Designing a minibinder against ribonuclease VapC

A tryptophan, set beside a glutamate on one helix, is the landmark of this site on the target, ribonuclease VapC. The binder has 64 residues, with an opening loop followed by two helices.

Target sequence: MLALYLDTSALVSAFVQDDHSEWAAALLIRRADIVVSRWAETEFSSALGLRVRSGAMKADKRDQIEDTFDEWRRGRGECRMDDQDFSRCRLLLRQGVRLRTPDALHLAVVLRHDYDMATLDKDLATAARLQGIEVVSI

Starting binder: VEFSEGGDKLTDEEFAELARETLEEFIEAYEEYKENGKPSPKRLERPKADLKLVFLMAQWRADQ

Folding the sequences together gives this model.
Amino acid sequence: MLALYLDTSALVSAFVQDDHSEWAAALLIRRADIVVSRWAETEFSSALGLRVRSGAMKADKRDQIEDTFDEWRRGRGECRMDDQDFSRCRLLLRQGVRLRTPDALHLAVVLRHDYDMATLDKDLATAARLQGIEVVSI
Amino acid sequence: VEFSEGGDKLTDEEFAELARETLEEFIEAYEEYKENGKPSPKRLERPKADLKLVFLMAQWRADQ
């Protein structure tokens, strides 16, 4: 059984209420072998910051969510990143993968570690499946 | 815990089952303390965080 890498879309949905939040939160509870990269947690904070700047979320609520995420994150395995992840990401983009850079980096990391992937992003799920990655999604 | 086919929301029964399972994992972690004479903060981190997720879901469901 391979570890399960969560991209940012799955993480945000698990901690910020949206239409898929119950699926995402239940996934986090059910799966013992979840790994999180520093890239995914960086994007998580960026996504929350955007919600604060746009007025969709108050800053004190963002702080509560960040604290809850940090507590959850400490109990999970780390997906370590390396310079070769960026090199592979660049190669994927040069070869025409249909992803924006942040998602291509998720894919590069997953390919190097031979992880399964959980994502709510359809383009990322499609690209990952084409590379032979098992994708857990809705 | 299992989702109903094609859904991304839990039924009330599915949610109650998830909550029960999550609480049982926390109790199990705490009972290991009783047997070993000292609680491990690290052993409780995962079950505690999972319970927080259950409480978030409960709040979201109540707010609907």

All structures and binding outcomes here are computed, not measured. Each variant is made from the current lead, the best design so far, and compared with it. Edits are always in the binder, and target residues are marked as such.

1. Problem: Is binding preserved in the D8K, D50L, M57F, Q64E variant? Solution: No, predicted binding is greatly reduced. In the starting design, loop residue D8 hydrogen-bonds to target H20. On helix 2, D50 pairs with target R76 and M57 rests against target E22 and A25. The variant cannot be placed reliably, so the cause stays unclear.

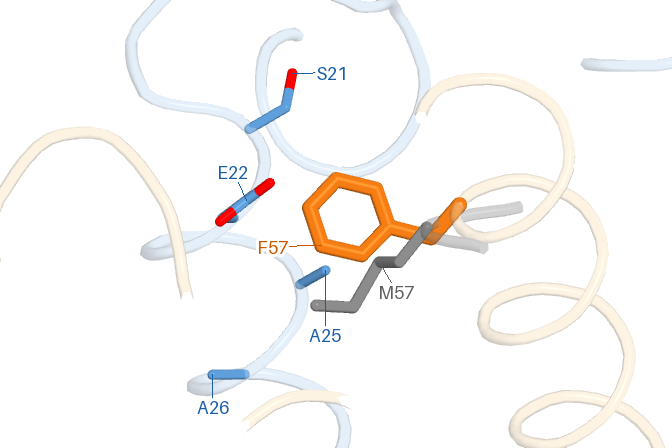
M57F near target S21, E22, A25 and A26, with the old side chain gray, the new one orange and target residues blue. In every panel, a dashed line is a polar contact in that particular model; the discussion ignores those that don't recur across predictions.

2. Problem: Is the V1L, A49M, D50N, M57I variant a stronger binder? Solution: Yes, it is predicted to be stronger and becomes the current lead. L1 adds contact with target A26, and M49 spans target E71 and W72. N50 trades the salt bridge for a hydrogen bond to target I29's backbone, while I57 keeps the methionine's partners. The longer nonpolar side chains may help by covering more surface.

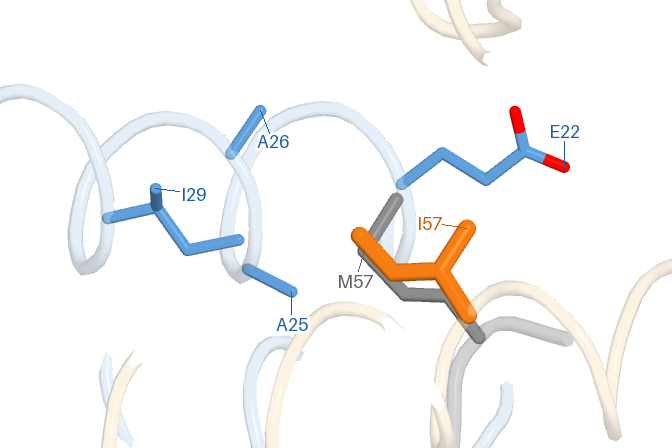
M57I near target E22, A25, A26 and I29.

3. Problem: Does the E2P, K48R variant bind less well than the current lead? Solution: No, about as well in the model, and neither edit is kept. P2 in the loop gains contact with target R30, and R48 on helix 2 forms a salt bridge with target E71. L1 loses target A26, which may offset these gains.

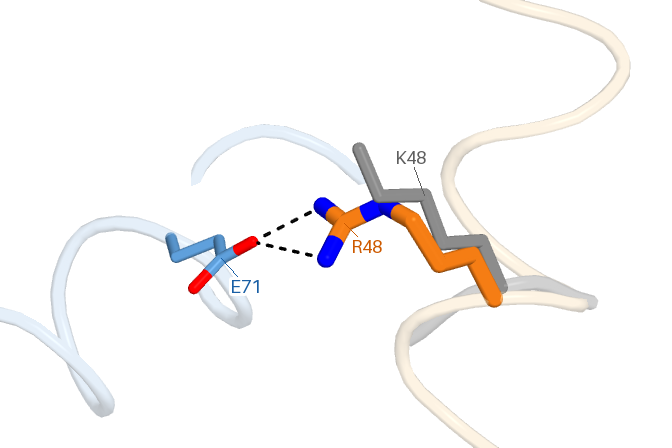
K48R beside target E71.

4. Problem: Do F3L, R46K, K52R and R61M raise binding? Solution: They don't; they lower predicted binding. The smaller L3 keeps target W23 but loses target E22 and A26. K46 drops a hydrogen bond to target A32's backbone, and neutral M61 cannot form a salt bridge with target E22. R52 still pairs with target E71. Any of the losses could contribute.

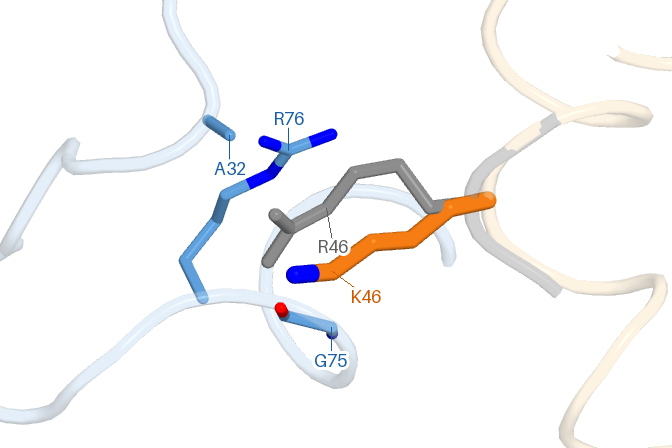
R46K near target A32, G75 and R76.

5. Problem: Is binding preserved in the E5F, D8P, E21D variant? Solution: Preserved and improved in the prediction, making this the current lead. F5 lays a ring against target A26, where glutamate had no lasting contact. P8 gives up the hydrogen bond to target H20 but bonds backbone to backbone with target W23. On helix 1, D21 retains the salt bridge with target R30. A stiffer, more hydrophobic loop plausibly helps.

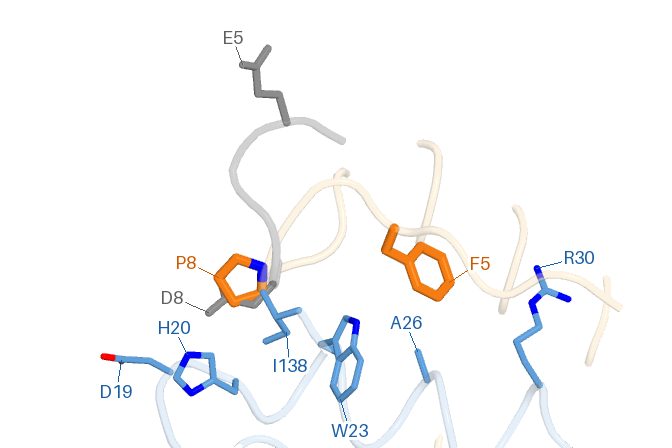
D8P and E5F near target H20, W23, A26 and R30.

6. Problem: Is the G7N, R61M variant a stronger binder? Solution: No, it is predicted to be weaker, and is set aside. N7 loses the glycine's faint contact with target W23. M61 still touches target E22 but forfeits the salt bridge. Both variants with R61M fare worse, suggesting that the charge matters, although neither isolates it.

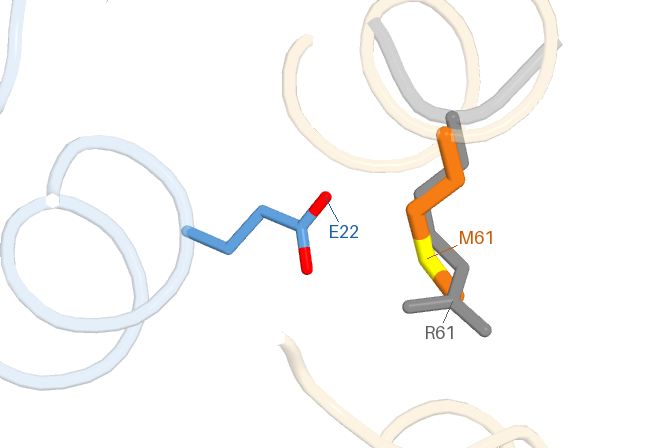
R61M beside target E22.

7. Problem: Does the L1M, D21N, L53V, L56I variant bind less well than the current lead? Solution: Yes, less well by prediction. Neutral N21 loses target R30, and the shorter V53 on helix 2 exchanges target L28 for A25. Positions 1 and 56 make little contact before or after. The lost charge pair and the reduced bulk are both plausible causes.

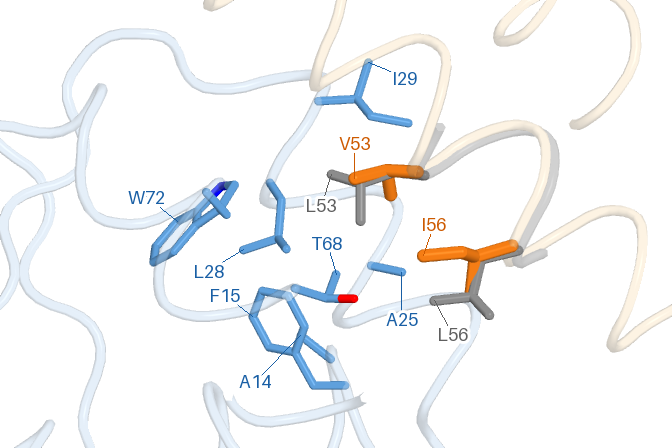
L53V and L56I near target A25, L28, I29 and T68.

8. Problem: Do L1A, L10M, M49E and L53I raise binding? Solution: They don't; predicted binding falls sharply. E49 gains a salt bridge with target R76 but leaves target E71 and W72. M10 in the loop loses target A26, while I53 keeps the leucine's partners. The new charge pair may be a poor exchange for nonpolar contact.

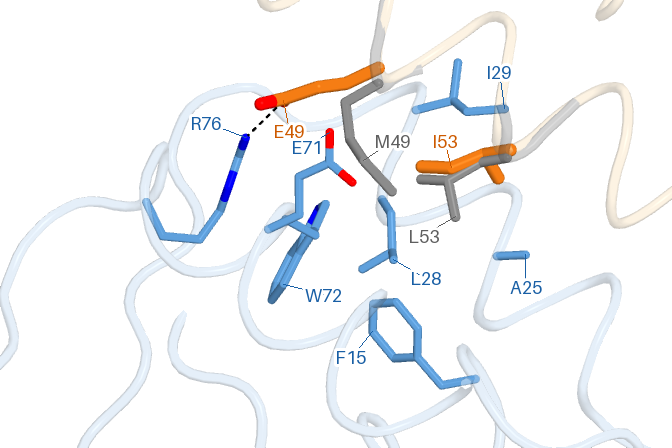
L53I and M49E near target L28, I29, E71, W72 and R76.

9. Problem: Is binding preserved in the P47A, L56I variant? Solution: Preserved and improved in the model, so this becomes the current lead. Position 47 stays clear of the target, and I56 only grazes target T68. The contacts do not explain the gain, though replacing a proline may steady helix 2.

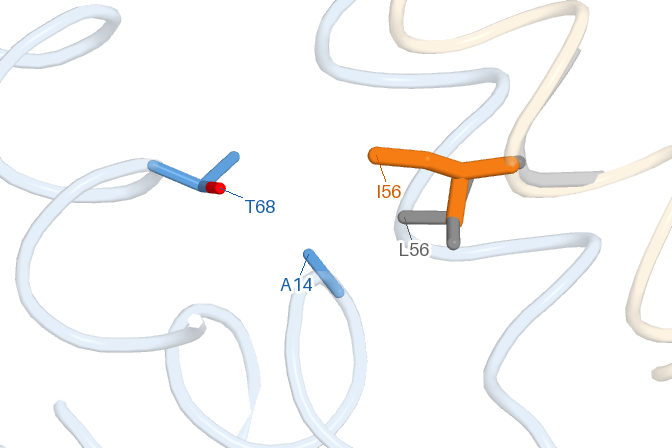
L56I near target A14 and T68.

10. Problem: Is the L1S, L10F, N50D, I57V variant a stronger binder? Solution: No, it is predicted to be far weaker. S1 loses target R31, and the smaller V57 only brushes target E22 and A25. D50 stays against target I29. F10 keeps the leucine's contacts, but P8 loses target H20 and W23, so the bulkier ring may displace the loop.

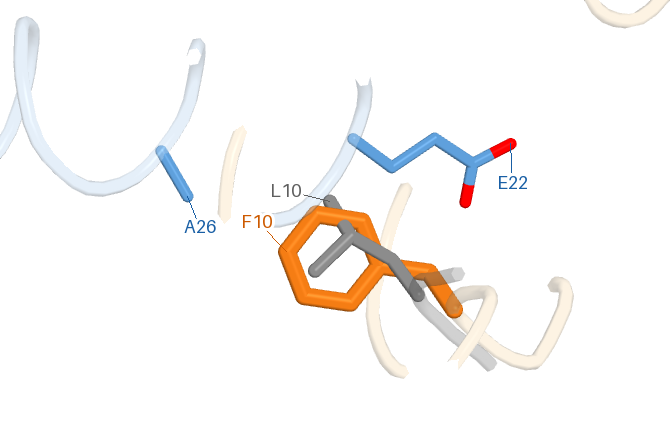
L10F near target E22 and A26.

11. Problem: Does the G6K, P41L variant bind less well than the current lead? Solution: No, it is predicted to bind better and takes over as the current lead. K6 in the loop just skims target W23 and I138, and position 41 remains away from the target. With so little new contact, the benefit may lie in the binder's own fold, perhaps from removing another proline from helix 2.

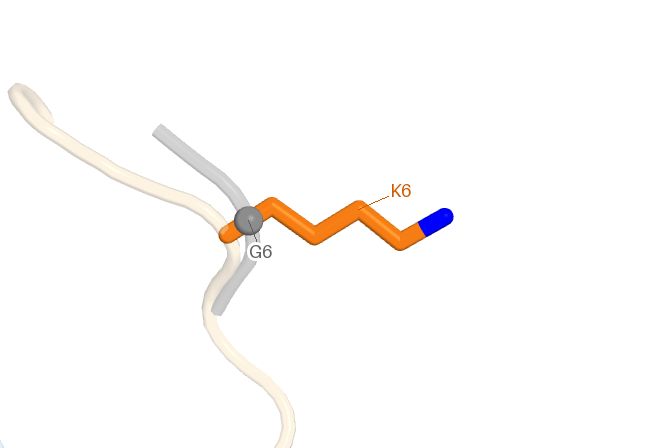
G6K, with no target residue close enough to be drawn.

12. Problem: Do K6R, K9E, W60A and Q64G raise binding? Solution: They don't; they lower predicted binding greatly. Near the end of helix 2, W60 covers target Q17, S21 and A25, a patch too broad for alanine. E9 also puts a negative charge beside target E22. Lost surface and repulsion could both matter, while positions 6 and 64 have little contact to lose.

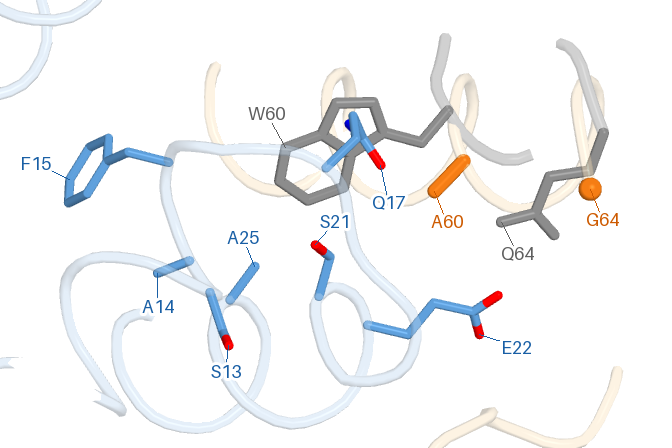
W60A and Q64G near target Q17, S21, E22 and A25.

13. Problem: Is binding preserved in the K6R, L53P variant? Solution: No, modelled binding is greatly reduced. R6 stays at the fringe of the site. P53 keeps target I29 but loses target L28, and a proline in mid-helix breaks backbone hydrogen bonding, making it the likelier cause.

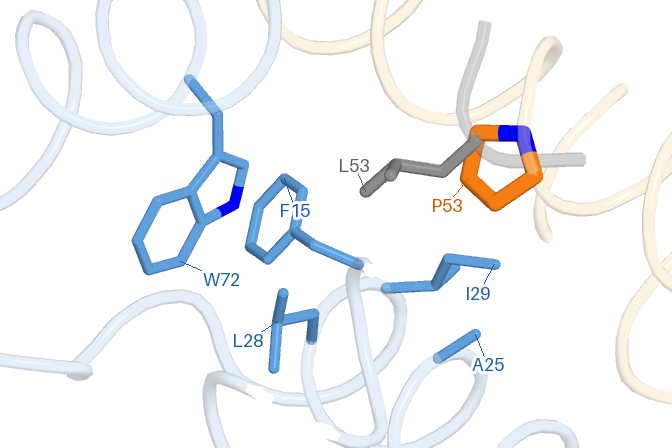
L53P near target F15, A25, L28, I29 and W72.

14. Problem: Is the L18F, K52G variant a stronger binder? Solution: No, it is predicted to be much weaker, and the model settles on no dependable arrangement. In the current lead, L18 on helix 1 nestles against target A26, I29 and R30, and K52 pairs with target E71. Phenylalanine may crowd the first spot, while glycine removes the charge and may loosen helix 2.

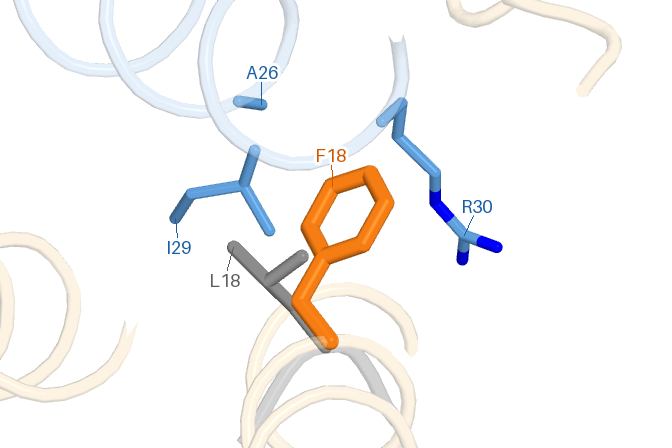
L18F near target A26, I29 and R30.

15. Problem: Does the L53D, R61Y variant bind less well than the current lead? Solution: Yes, far less well by prediction, and its placement is uncertain. Aspartate would bring a charge to hydrophobic target L28 and I29, and tyrosine cannot replace the salt bridge with target E22. Either mismatch could be responsible.

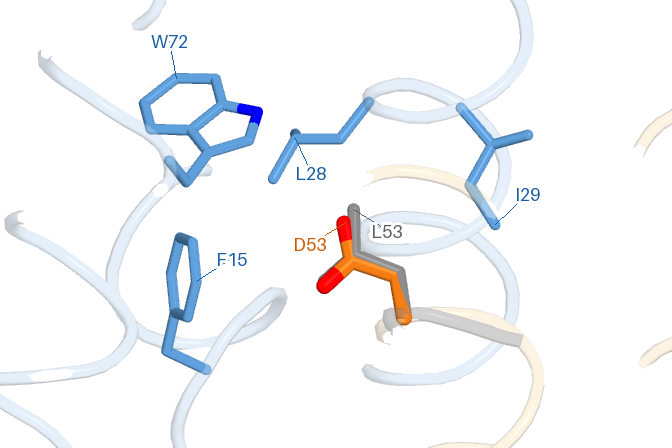
L53D, laid onto the earlier design's pose, near target F15, L28, I29 and W72.

16. Problem: Do L1I and F5Y raise binding? Solution: They don't; predicted binding is about flat, and the current lead stays. Y5 keeps the contact with target A26 and the backbone bond to target W23, and now hydrogen-bonds to target R30. I1 loses its contact with that arginine. Either aromatic ring seems acceptable at position 5.

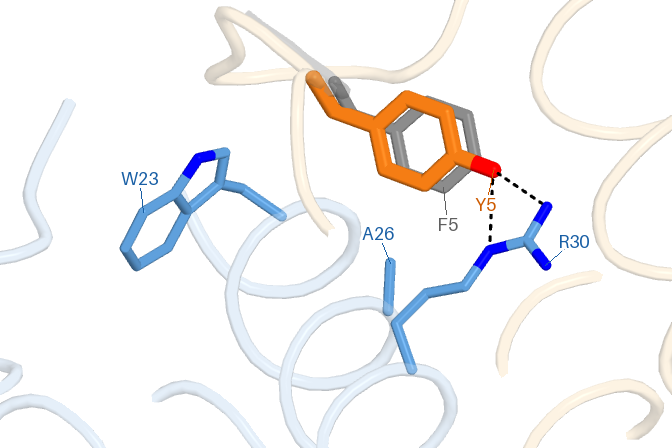
F5Y near target W23, A26 and R30.

17. Problem: Is binding preserved in the F5L, P8A, L10I variant? Solution: No, computed binding drops steeply. L5 touches target W23 but leaves target A26 and R30, and I10 also loses target A26. Positions 5 and 8 both lose their backbone bonds to target W23, suggesting a loop that no longer sits closely.

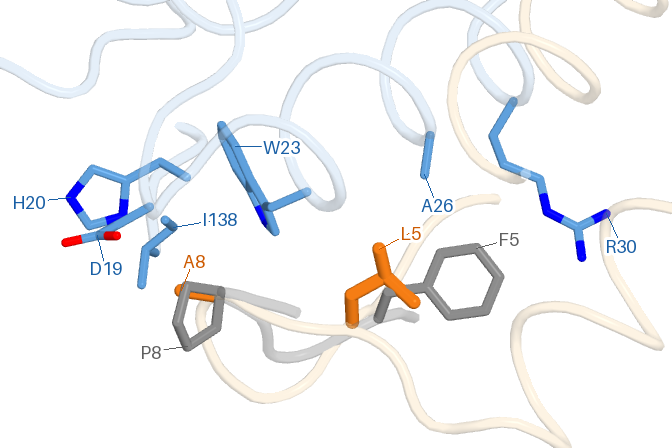
P8A and F5L near target H20, W23, A26 and R30.

18. Problem: Is the F5L, R61A variant a stronger binder? Solution: No, it is predicted to be far weaker. L5 again loses target A26 and R30, and A61 hardly reaches target E22. Both variants with F5L fare badly, which points to a need for the ring, although each carries other edits.

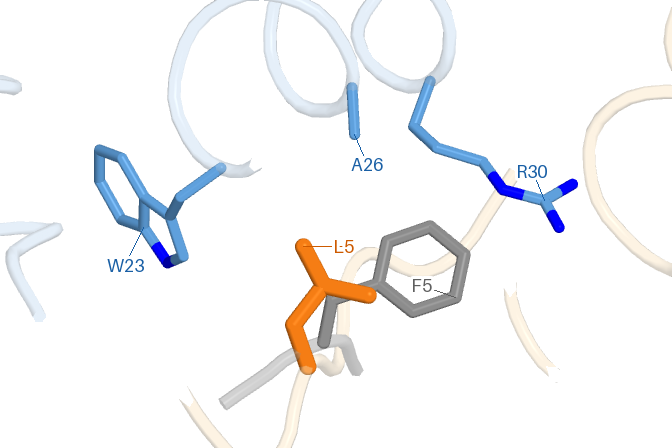
F5L near target W23, A26 and R30.

The best design overall is variant 11, which carries the edits of variants 2, 5, 9 and 11. It is predicted to bind far better than the start, with a confidently modelled interface.

Final binder: LEFSFKGPKLTDEEFAELARDTLEEFIEAYEEYKENGKPSLKRLERAKMNLKLVFIIAQWRADQ

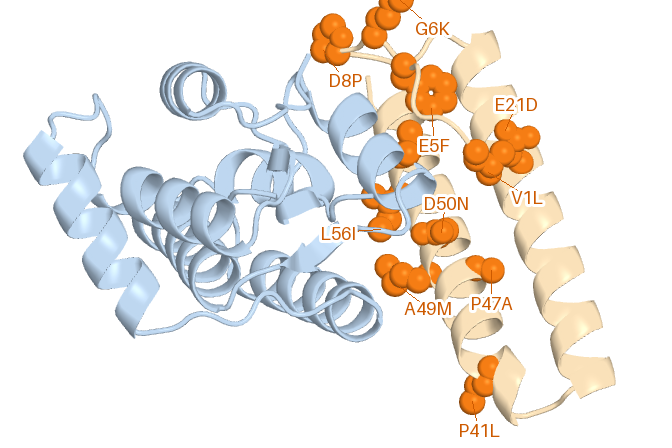
The whole final complex, with the target pale blue, the binder pale orange and side chains that differ from the start as orange spheres.

The predictions favor a binder that wraps the target helix carrying E22, W23, A26, I29 and R30. Because edits come in groups, the preference at each position is an inference.

In the binder's loop, they favor aromatic rings at 3 and 5, proline at 8 and leucine at 10, with backbone hydrogen bonds to target W23 and E22. On the binder's helices, they favor leucines at 18 and 53 against target I29, methionine at 49 over target W72, isoleucine at 57 against target A25, and tryptophan at 60 across target Q17 and S21. Charges should complement the target, with binder R61 facing target E22, binder K52 facing target E71 and binder D21 facing target R30.

The predictions disfavor shrinking the large nonpolar side chains, removing those charges, placing an acid beside target E22 or L28, and putting proline within helix 2.